The target is ribosome maturation factor RimP from an Acidobacteriota bacterium.

Target sequence: MTEAANGVAEVASRGAAGGEVPAAVLRRVCGLLDECAIPFQLTGDVAAAAYGAPRPIRRGELFIAAEHVPALLRRAEEHVVDYPWRRRDDAWDRVALSLSFDGVTIDVCIAEAARLREAATGAWREAAIDPAGSVTVKVRGVEAPVMPRRQLLDQKRRLDREVDRQDLRDLAREDP

Starting minibinder: MSLDGWDDEEAEEALQEAMKALLQEAADAESNGSPRQRRIIKRAFKIIIRAMDEVEERKKRRRR

Folding the sequences together gives this model.
């Protein structure tokens, strides 16, 4: 049973739609952030898919620096469905806001002070995400800035949820 | 009067600093914080964003 359909990431933030995040929505959010000149990187499901994970993209999430939040909230006002607020679950402790495109929610997380829980120790550690340090990869036909591959794999090793272990197996086959 | 436009720029800087402070309050909030606290912070974001828009529109009118 190695399918990513167990959806740990989807369980944590699925509020809008039950299906896969459409490529058109990814294109729209990337376009919006580019128009605002906001450096960002997509993480989670999108980043895993970009590097070859076969499981569906159930959740859209990305990181930006705090300094860009005002511009985003102003420029994307019609899309804002949740304003910045601390969100903490078993894996993450971070501030996020949410945008909606055609009923599909995209979570925009603030990179500063975002913390993840390392499974091996239970310790909360800074995620150390630099949104400007993205790598542009084509995913579902969209040129998207995503978390660098090495960082994504390291983050998955630290989180060590079932979906992360599945991705590590799938992505190891792609990187001999 | 305000021909130099720096009052608008000072307002923009003050609103940016207010936004930073509000983001810090949102980060310091309990993740299961009270609905009242969340509503207050949400309203504060809206107020600051509207003020930023007003300053920008005022600057555009003065340039014309």
């Amino acid at each position: 049973m190695t399918e990513a359909a167990n959806g740990v990431a989807e369980v944590a933030s699925r509020g809008a739609a039950g299906g896969e995040v459409p490529a058109a929505v990814l294109r729209r959010v990337c376009g919006l952030l580019d128009e605002c000149a906001i450096p960002f990187q997509l993480t989670g499901d999108v980043a895993a898919a970009a590097y070859g994970a076969p499981r569906p993209i159930r959740r859209g999430e990305l990181f930006i620096a705090a300094e860009h939040v005002p511009a985003l909230l102003r420029r994307a006002e019609e899309h804002v469905v949740d304003y910045p607020w601390r969100r903490r679950d078993d894996a993450w402790d971070r501030v996020a806001l949410s945008l909606s495109f055609d009923g599909v929610t995209i979570d925009v997380c603030i990179a500063e002070a975002a913390r993840l829980r390392e499974a091996a120790t239970g310790a909360w550690r800074e995620a150390a995400i630099d949104p400007a340090g993205s790598v542009t990869v084509k995913v579902r036909g969209v040129e998207a800035p995503v978390m660098p591959r090495r960082q994504l794999l390291d983050q998955k090793r630290r989180l060590d949820r079932e979906v992360d272990r599945q991705d590590l197996r799938d992505l190891a086959r792609e990187d001999p | 009067m305000s021909l130099d436009g720096w009052d608008d720029e000072e307002a923009e800087e003050a609103l940016q600093e207010a936004m930073k402070a509000l983001l810090q309050e949102a980060a310091d909030a309990e993740s299961n914080g009270s609905p009242r606290q969340r509503r207050i912070i949400k309203r504060a974001f809206k107020i600051i964003i509207r003020a930023m828009d007003e300053v920008e529109e005022r600057k555009k009118r003065r340039r014309r």

Everything said here about binding rests on prediction, with structures and rankings alike computed rather than measured.

## Design 1: p.Arg38Trp

The binder mutation p.Arg38Trp ranks far worse than the starting design, which remains the baseline. Arg38, on the binder's second helix, forms a salt bridge with the target's Asp82 and lies against its Trp85. With tryptophan here, the binder cannot be placed reliably. A rigid, bulky ring may fit poorly where a flexible chain lay.

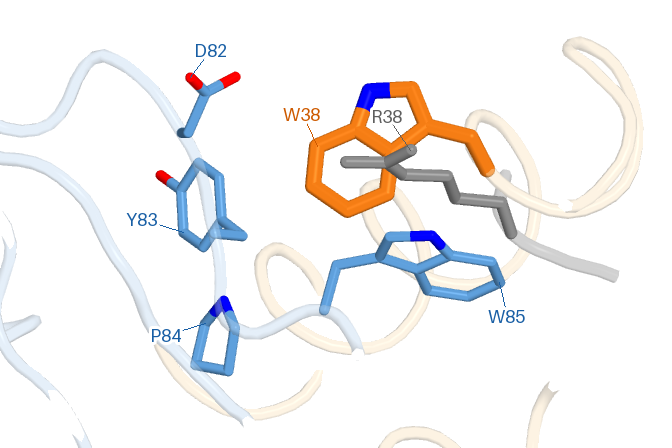
Binder mutation p.Arg38Trp beside target Asp82, Tyr83, Pro84 and Trp85, with the old side chain gray, the new one orange and the target's residues blue. The close-ups each come from a single predicted structure, whose polar contacts are dashed; only those that persist from model to model count as bonds in the text.

## Design 2: p.Ile47Arg

With p.Ile47Arg, the ranking is essentially unchanged, and the baseline stays. Neither residue makes lasting contact with RimP from this spot on helix 2, which probably explains why such a large change in chemistry matters so little.

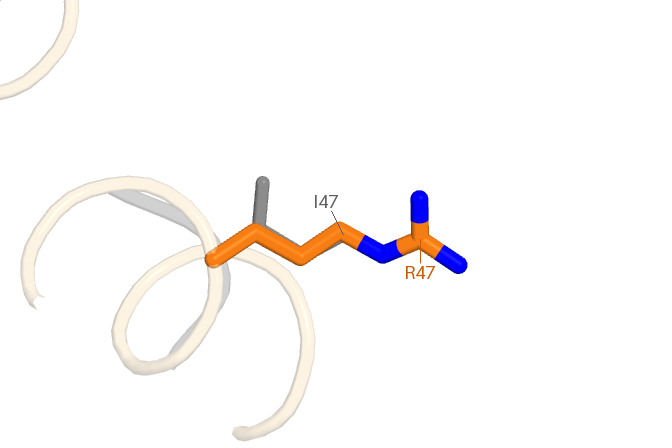
Binder mutation p.Ile47Arg, with no target residue near enough to be drawn.

## Design 3: p.Trp6Leu + p.Ala44Gln + p.Phe45Ser

The combination p.Trp6Leu + p.Ala44Gln + p.Phe45Ser ranks better and becomes the baseline. Binder positions 6 and 44 have no persistent target contact before or after. On helix 2, Phe45 rests against RimP's Leu73, Tyr83 and Pro84, whereas the small serine reaches only Tyr83.

Elsewhere, binder Leu23 gains contact with target Ala66, and binder Asp53 no longer sits near the like charge of target Glu77. The salt bridge from Arg38 to target Asp82 disappears, so a better design can do without it. Removing the large ring may let the helices settle differently, but no single mutation can be credited.

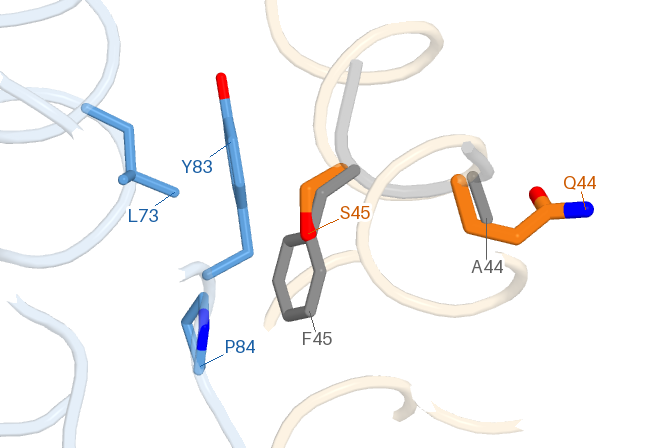
Binder mutations p.Phe45Ser and p.Ala44Gln with target Leu73, Tyr83 and Pro84.

## Design 4: p.Leu23Phe + p.Gly33Val + p.Arg38Trp

Together, p.Leu23Phe + p.Gly33Val + p.Arg38Trp rank far worse and are dropped. In the baseline, Leu23 on helix 1 nestles among the target's Ala66, Val69 and Pro84, while loop residue Gly33 grazes target Trp85 and Arg38 leans on it. The variant has no dependable predicted complex. Trp38 was already damaging alone, so we learn little about the other two mutations.

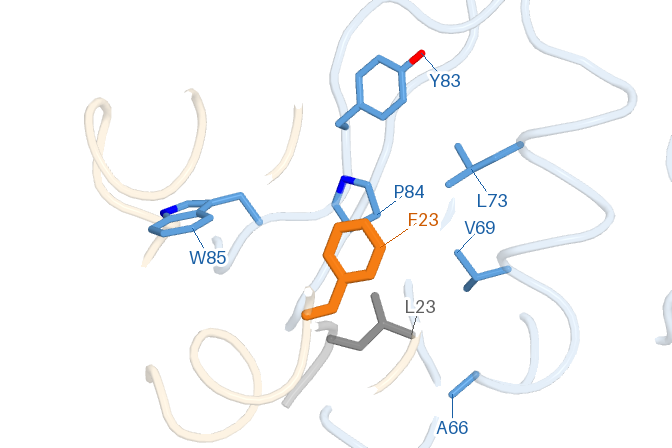
Binder mutation p.Leu23Phe, overlaid on the earlier pose, with target Ala66, Val69, Leu73, Tyr83, Pro84 and Trp85.

## Design 5: p.Gln16Glu + p.Glu30Phe + p.Ile49Val

The design carrying p.Gln16Glu + p.Glu30Phe + p.Ile49Val ranks far below the baseline and is discarded. Binder Gln16 lightly brushes target Glu67 and Pro70, Glu30 brushes target Arg86, and Ile49 lies against target Leu73 and Arg74. After mutation, the binder's placement is uncertain. Glu16 might repel Glu67, and valine might cover Leu73 less well, but these effects cannot be separated.

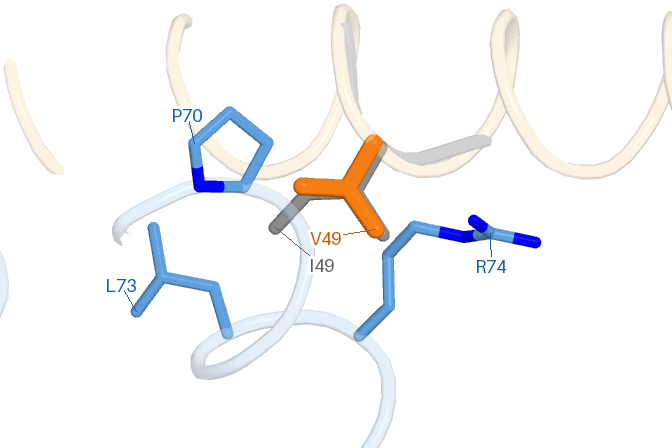
Binder mutation p.Ile49Val, overlaid on the earlier pose, with target Pro70, Leu73 and Arg74.

## Design 6: p.Glu30Met + p.Ile41Ala + p.Glu56Gln

Next, p.Glu30Met + p.Ile41Ala + p.Glu56Gln ranks far worse, leaving the baseline in place. Binder Glu30 and Glu56 sit at the fringes of target Arg86 and Arg74, respectively, and Ile41 presses against target Trp85. No convincing complex emerges for the variant. It gives up both nonpolar bulk and negative charge near arginines, and either loss could matter.

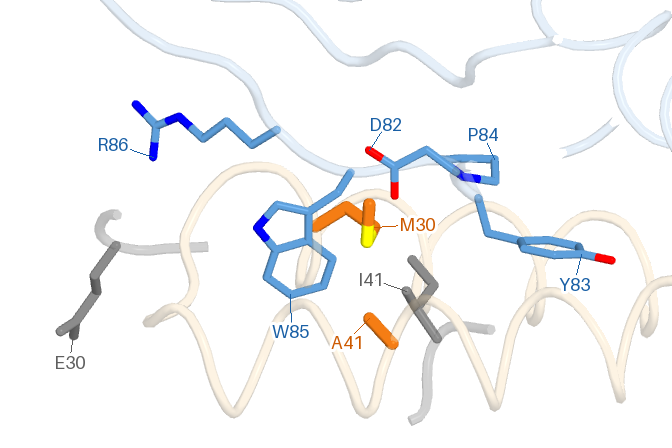
Binder mutations p.Glu30Met and p.Ile41Ala, overlaid on the earlier pose, with target Asp82, Tyr83, Pro84, Trp85 and Arg86.

## Design 7: p.Gln16Arg + p.Ser31Tyr + p.Ile41Val

A far worse ranking follows p.Gln16Arg + p.Ser31Tyr + p.Ile41Val, and none is kept. Ser31, in the binder's connecting loop, skims the target strand at Trp85, Arg86 and Arg88. The variant's docking is too uncertain to read new contacts. Tyrosine may crowd that strand, although the changes beside target Glu67 (position 16) and Trp85 (position 41) could also contribute.

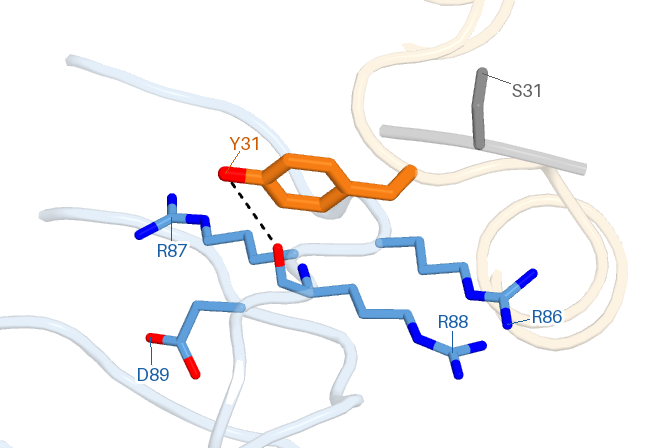
Binder mutation p.Ser31Tyr with target Arg86, Arg87, Arg88 and Asp89.

## Design 8: p.Gln16Phe + p.Glu30Asp + p.Lys42Leu

The set p.Gln16Phe + p.Glu30Asp + p.Lys42Leu ranks far worse and is set aside. Binder positions 16 and 30 make only glancing contacts in the baseline, but Lys42 on helix 2 lies along target Tyr83. Lysine's long carbon chain can cover a ring while its charge stays in water, something branched leucine may imitate poorly. With no reliable structure for the variant, the cause remains open.

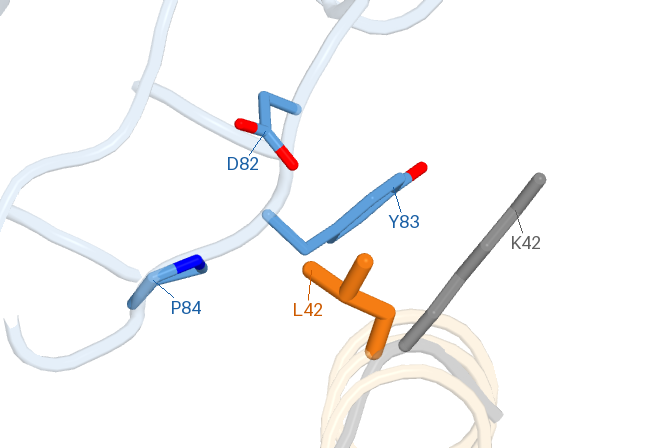
Binder mutation p.Lys42Leu, overlaid on the earlier pose, with target Asp82, Tyr83 and Pro84.

## Design 9: p.Ser31Tyr + p.Lys46Phe + p.Asp53Glu

Introducing p.Ser31Tyr + p.Lys46Phe + p.Asp53Glu gives a far worse ranking, so the baseline holds. On helix 2, Lys46 contacts target Tyr83 and Asp53 forms a salt bridge with target Arg74. Glutamate keeps the charge but extends its reach, and phenylalanine replaces a flexible chain with a ring. The variant finds no trustworthy placement. Tyr31, shared with design 7, is a suspect but is never tested alone.

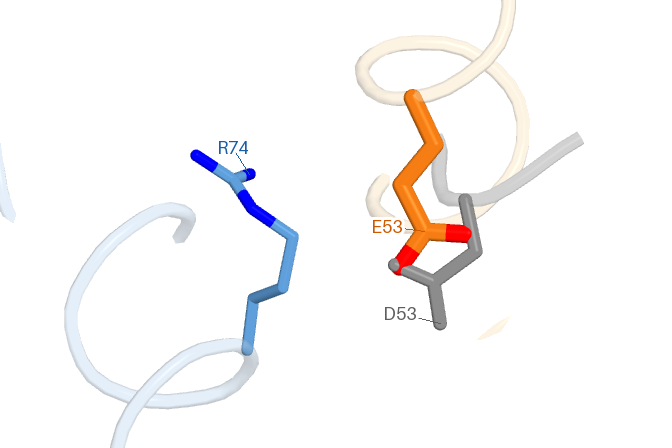
Binder mutation p.Asp53Glu with target Arg74.

## Design 10: p.Arg38Ser

On its own, p.Arg38Ser ranks far worse and is not retained. In this baseline, Arg38 rests on target Trp85 without a salt bridge, and with serine the predicted complex becomes unreliable. Serine is probably too short to cover the ring. Taken with design 1, this suggests that position 38 needs both reach and a suitable shape.

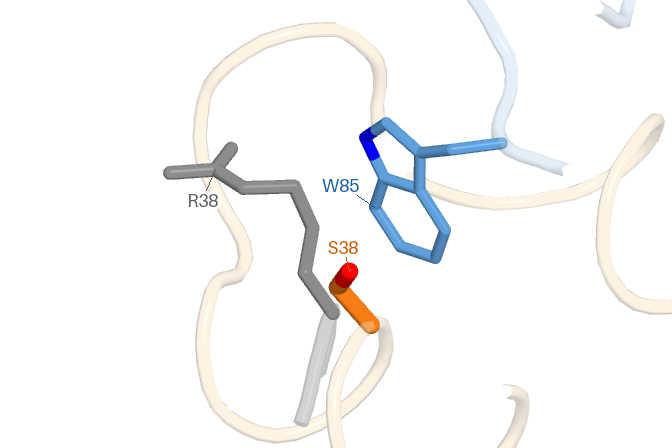
Binder mutation p.Arg38Ser with target Trp85.

## Design 11: p.Leu23Met + p.Ala29Gly + p.Ile41Val

The mutations p.Leu23Met + p.Ala29Gly + p.Ile41Val rank far worse and are not carried forward. Binder Met23 keeps target Val69 and Pro84 but exchanges Ala66 for Ile110. Gly29 retains a backbone hydrogen bond to target Arg86 but loses alanine's contact with Trp85, which Val41 still touches. Binder Glu30 and Asn32 add hydrogen bonds involving the backbone, to target Trp85 and Arg86 respectively.

These contacts do not readily explain so large a drop. Thinner packing around Trp85 and a floppier loop are possibilities.

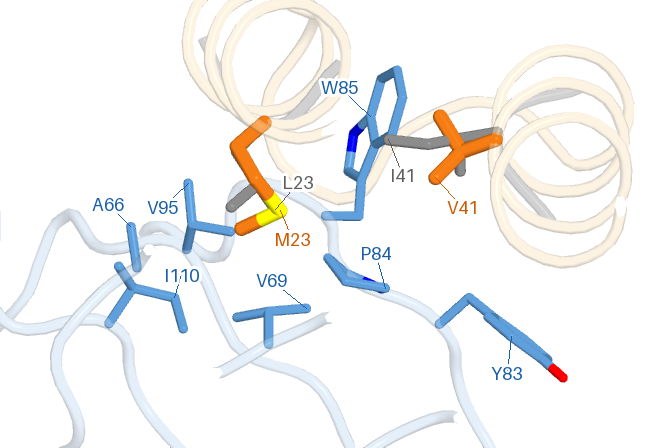
Binder mutations p.Leu23Met and p.Ile41Val with target Ala66, Val69, Tyr83, Pro84, Trp85, Val95 and Ile110.

## Design 12: p.Ser31Ala

The single mutation p.Ser31Ala ranks better, giving a new baseline. Where serine only skimmed the target strand, alanine sits against Arg88, and neighboring binder Asn32 gains a backbone-to-backbone hydrogen bond with target Arg86. Binder Ala29, Gln37 and Ile41 meanwhile lose contact with target Trp85. A small nonpolar side chain may let the loop lie closer to the strand, which would also fit the poor rankings of designs carrying Tyr31.

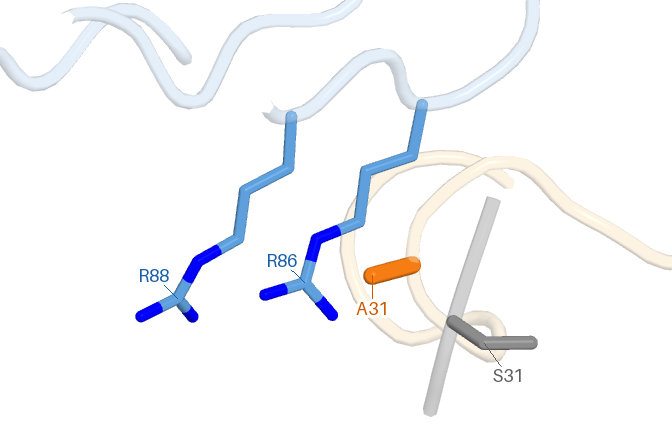
Binder mutation p.Ser31Ala with target Arg86 and Arg88.

## Design 13: p.Leu15Ile + p.Gln16Met + p.Ala26Val

With p.Leu15Ile + p.Gln16Met + p.Ala26Val, the design ranks better and takes over as baseline. All three lie on helix 1. Position 15 makes no regular target contact in either form, while Met16 settles against target Glu67, which glutamine only grazed. Ala26 touched target Val95, and the larger valine reaches Trp85 and Arg86 as well.

New contacts also join binder Met19 to target Val69, Ala29 to Trp85, and Ala31 to Arg86. Fuller nonpolar packing plausibly explains the gain, though the credit belongs to the group.

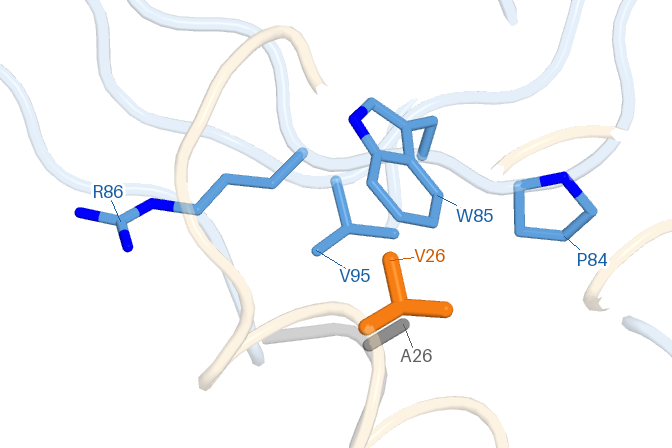
Binder mutation p.Ala26Val with target Pro84, Trp85, Arg86 and Val95.

## Design 14: p.Met52Asp

The mutation p.Met52Asp ranks worse, and methionine stays. Met52 on helix 2 spans the target's Pro70, Ala71 and Arg74. Aspartate keeps only Arg74, with which it forms a salt bridge. Binder Ile15 gains contact with Pro70, and Asp53 and Glu56 lie against Arg74, but the salt bridges from Asp53 to Arg74 and from binder Arg50 to target Glu77 vanish. The new ion pair apparently cannot repay the loss of nonpolar cover and existing pairs.

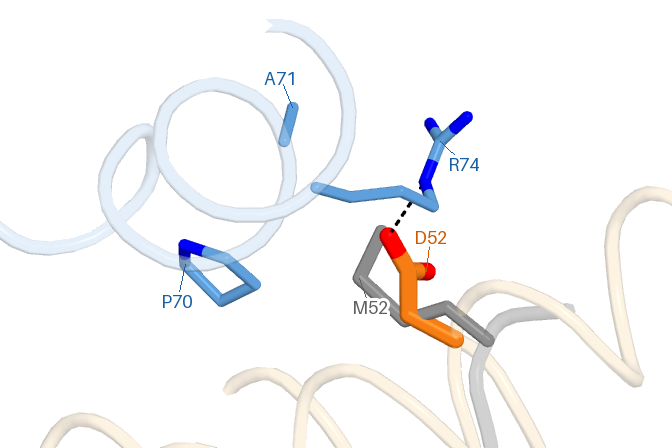
Binder mutation p.Met52Asp with target Pro70, Ala71 and Arg74.

## Design 15: p.Met16Leu + p.Leu23Ala + p.Arg38Met

Combining p.Met16Leu + p.Leu23Ala + p.Arg38Met yields a far worse ranking, and the baseline is unchanged. Each mutation alters an interface residue: Met16 at target Glu67, Leu23 among target Ala66, Val69 and Pro84, and Arg38 at target Trp85. The variant cannot be docked with confidence. Alanine probably leaves a gap in the hydrophobic patch, though its effect is not isolated.

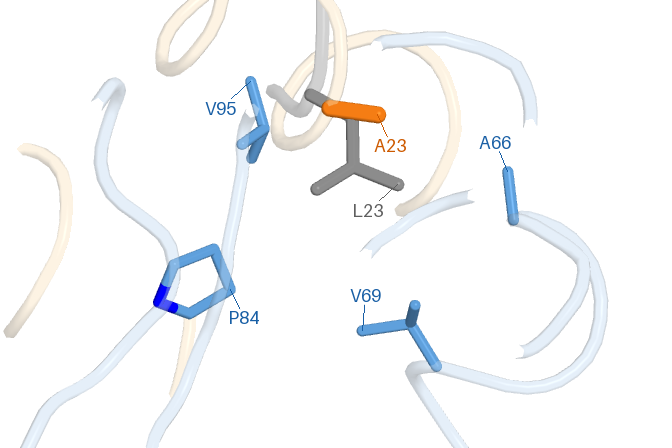
Binder mutation p.Leu23Ala, overlaid on the earlier pose, with target Ala66, Val69, Pro84 and Val95.

## Design 16: p.Arg38Gln

For p.Arg38Gln, the ranking is about level with the baseline, which is kept. Glutamine lies against target Trp85 as arginine does. Binder Ala27 gains a backbone hydrogen bond to target Arg86, while Ala29, Gln37 and Ile41 slip off Trp85. Positive charge therefore seems dispensable here. A fairly long, flexible, polar side chain appears to suffice, unlike serine or tryptophan, while methionine was never tested alone.

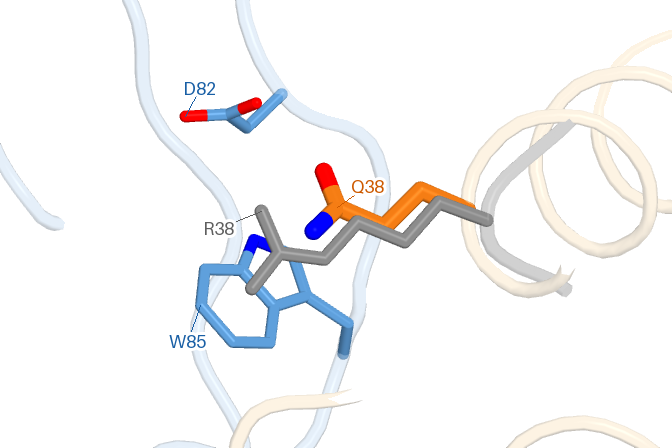
Binder mutation p.Arg38Gln with target Asp82 and Trp85.

## Design 17: p.Ala27Val

The ranking hardly moves with p.Ala27Val, and the mutation is not adopted. Ala27 on helix 1 lightly touches target Arg86 and Val95. Val27 makes a backbone hydrogen bond to Arg86, and binder Leu23 trades target Val69 for Ile110. The contacts seem to be rearranged without net benefit.

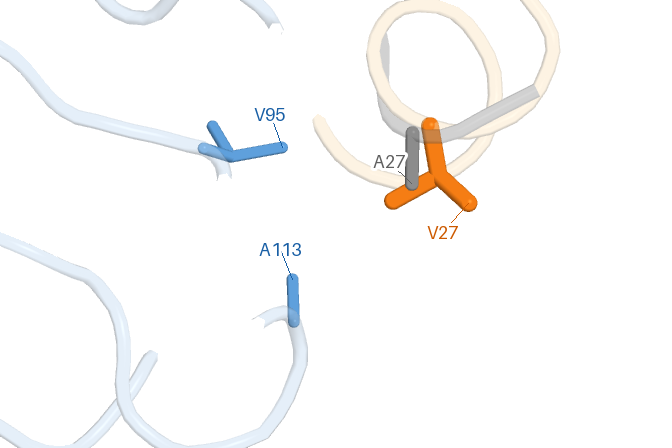
Binder mutation p.Ala27Val with target Val95 and Ala113.

## What RimP asks of a binder

The best overall is design 13, which accumulates p.Trp6Leu + p.Leu15Ile + p.Gln16Met + p.Ala26Val + p.Ser31Ala + p.Ala44Gln + p.Phe45Ser. It ranks far better than the start, and its interface is predicted with confidence.

Final minibinder: MSLDGLDDEEAEEAIMEAMKALLQEVADAEANGSPRQRRIIKRQSKIIIRAMDEVEERKKRRRR

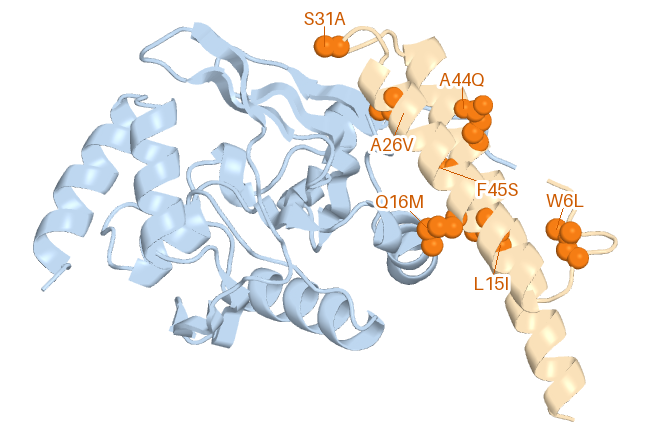
The whole final complex, with the target pale blue, the binder pale orange and side chains that differ from the start as orange spheres.

On binder helix 1, the predictions favor nonpolar side chains: Met16, Met19 and Leu23 against the target surface formed by Ala66, Glu67, Val69, Pro70 and Pro84, and Val26 against target Trp85, Arg86 and Val95. In the loop, they favor small Ala29 and Ala31 along the target's Trp85 to Arg88 strand, with Asn32 hydrogen bonding to its backbone.

On helix 2, Gln37, Ile41 and a long polar residue at 38 (arginine or glutamine) cover target Trp85. Lys42, the small Ser45 and Lys46 meet target Tyr83. Nonpolar Ile49 and Met52 cover the target helix from Pro70 to Arg74, flanked by salt bridges from Arg50 to target Glu77 and from Asp53 to target Arg74.

The clearest things to avoid, according to the predictions, are tryptophan or serine at binder position 38 and aspartate at 52. Tyrosine at 31, replacing Leu23 and shrinking Ile41 also accompany much poorer rankings, though only in combination with other mutations.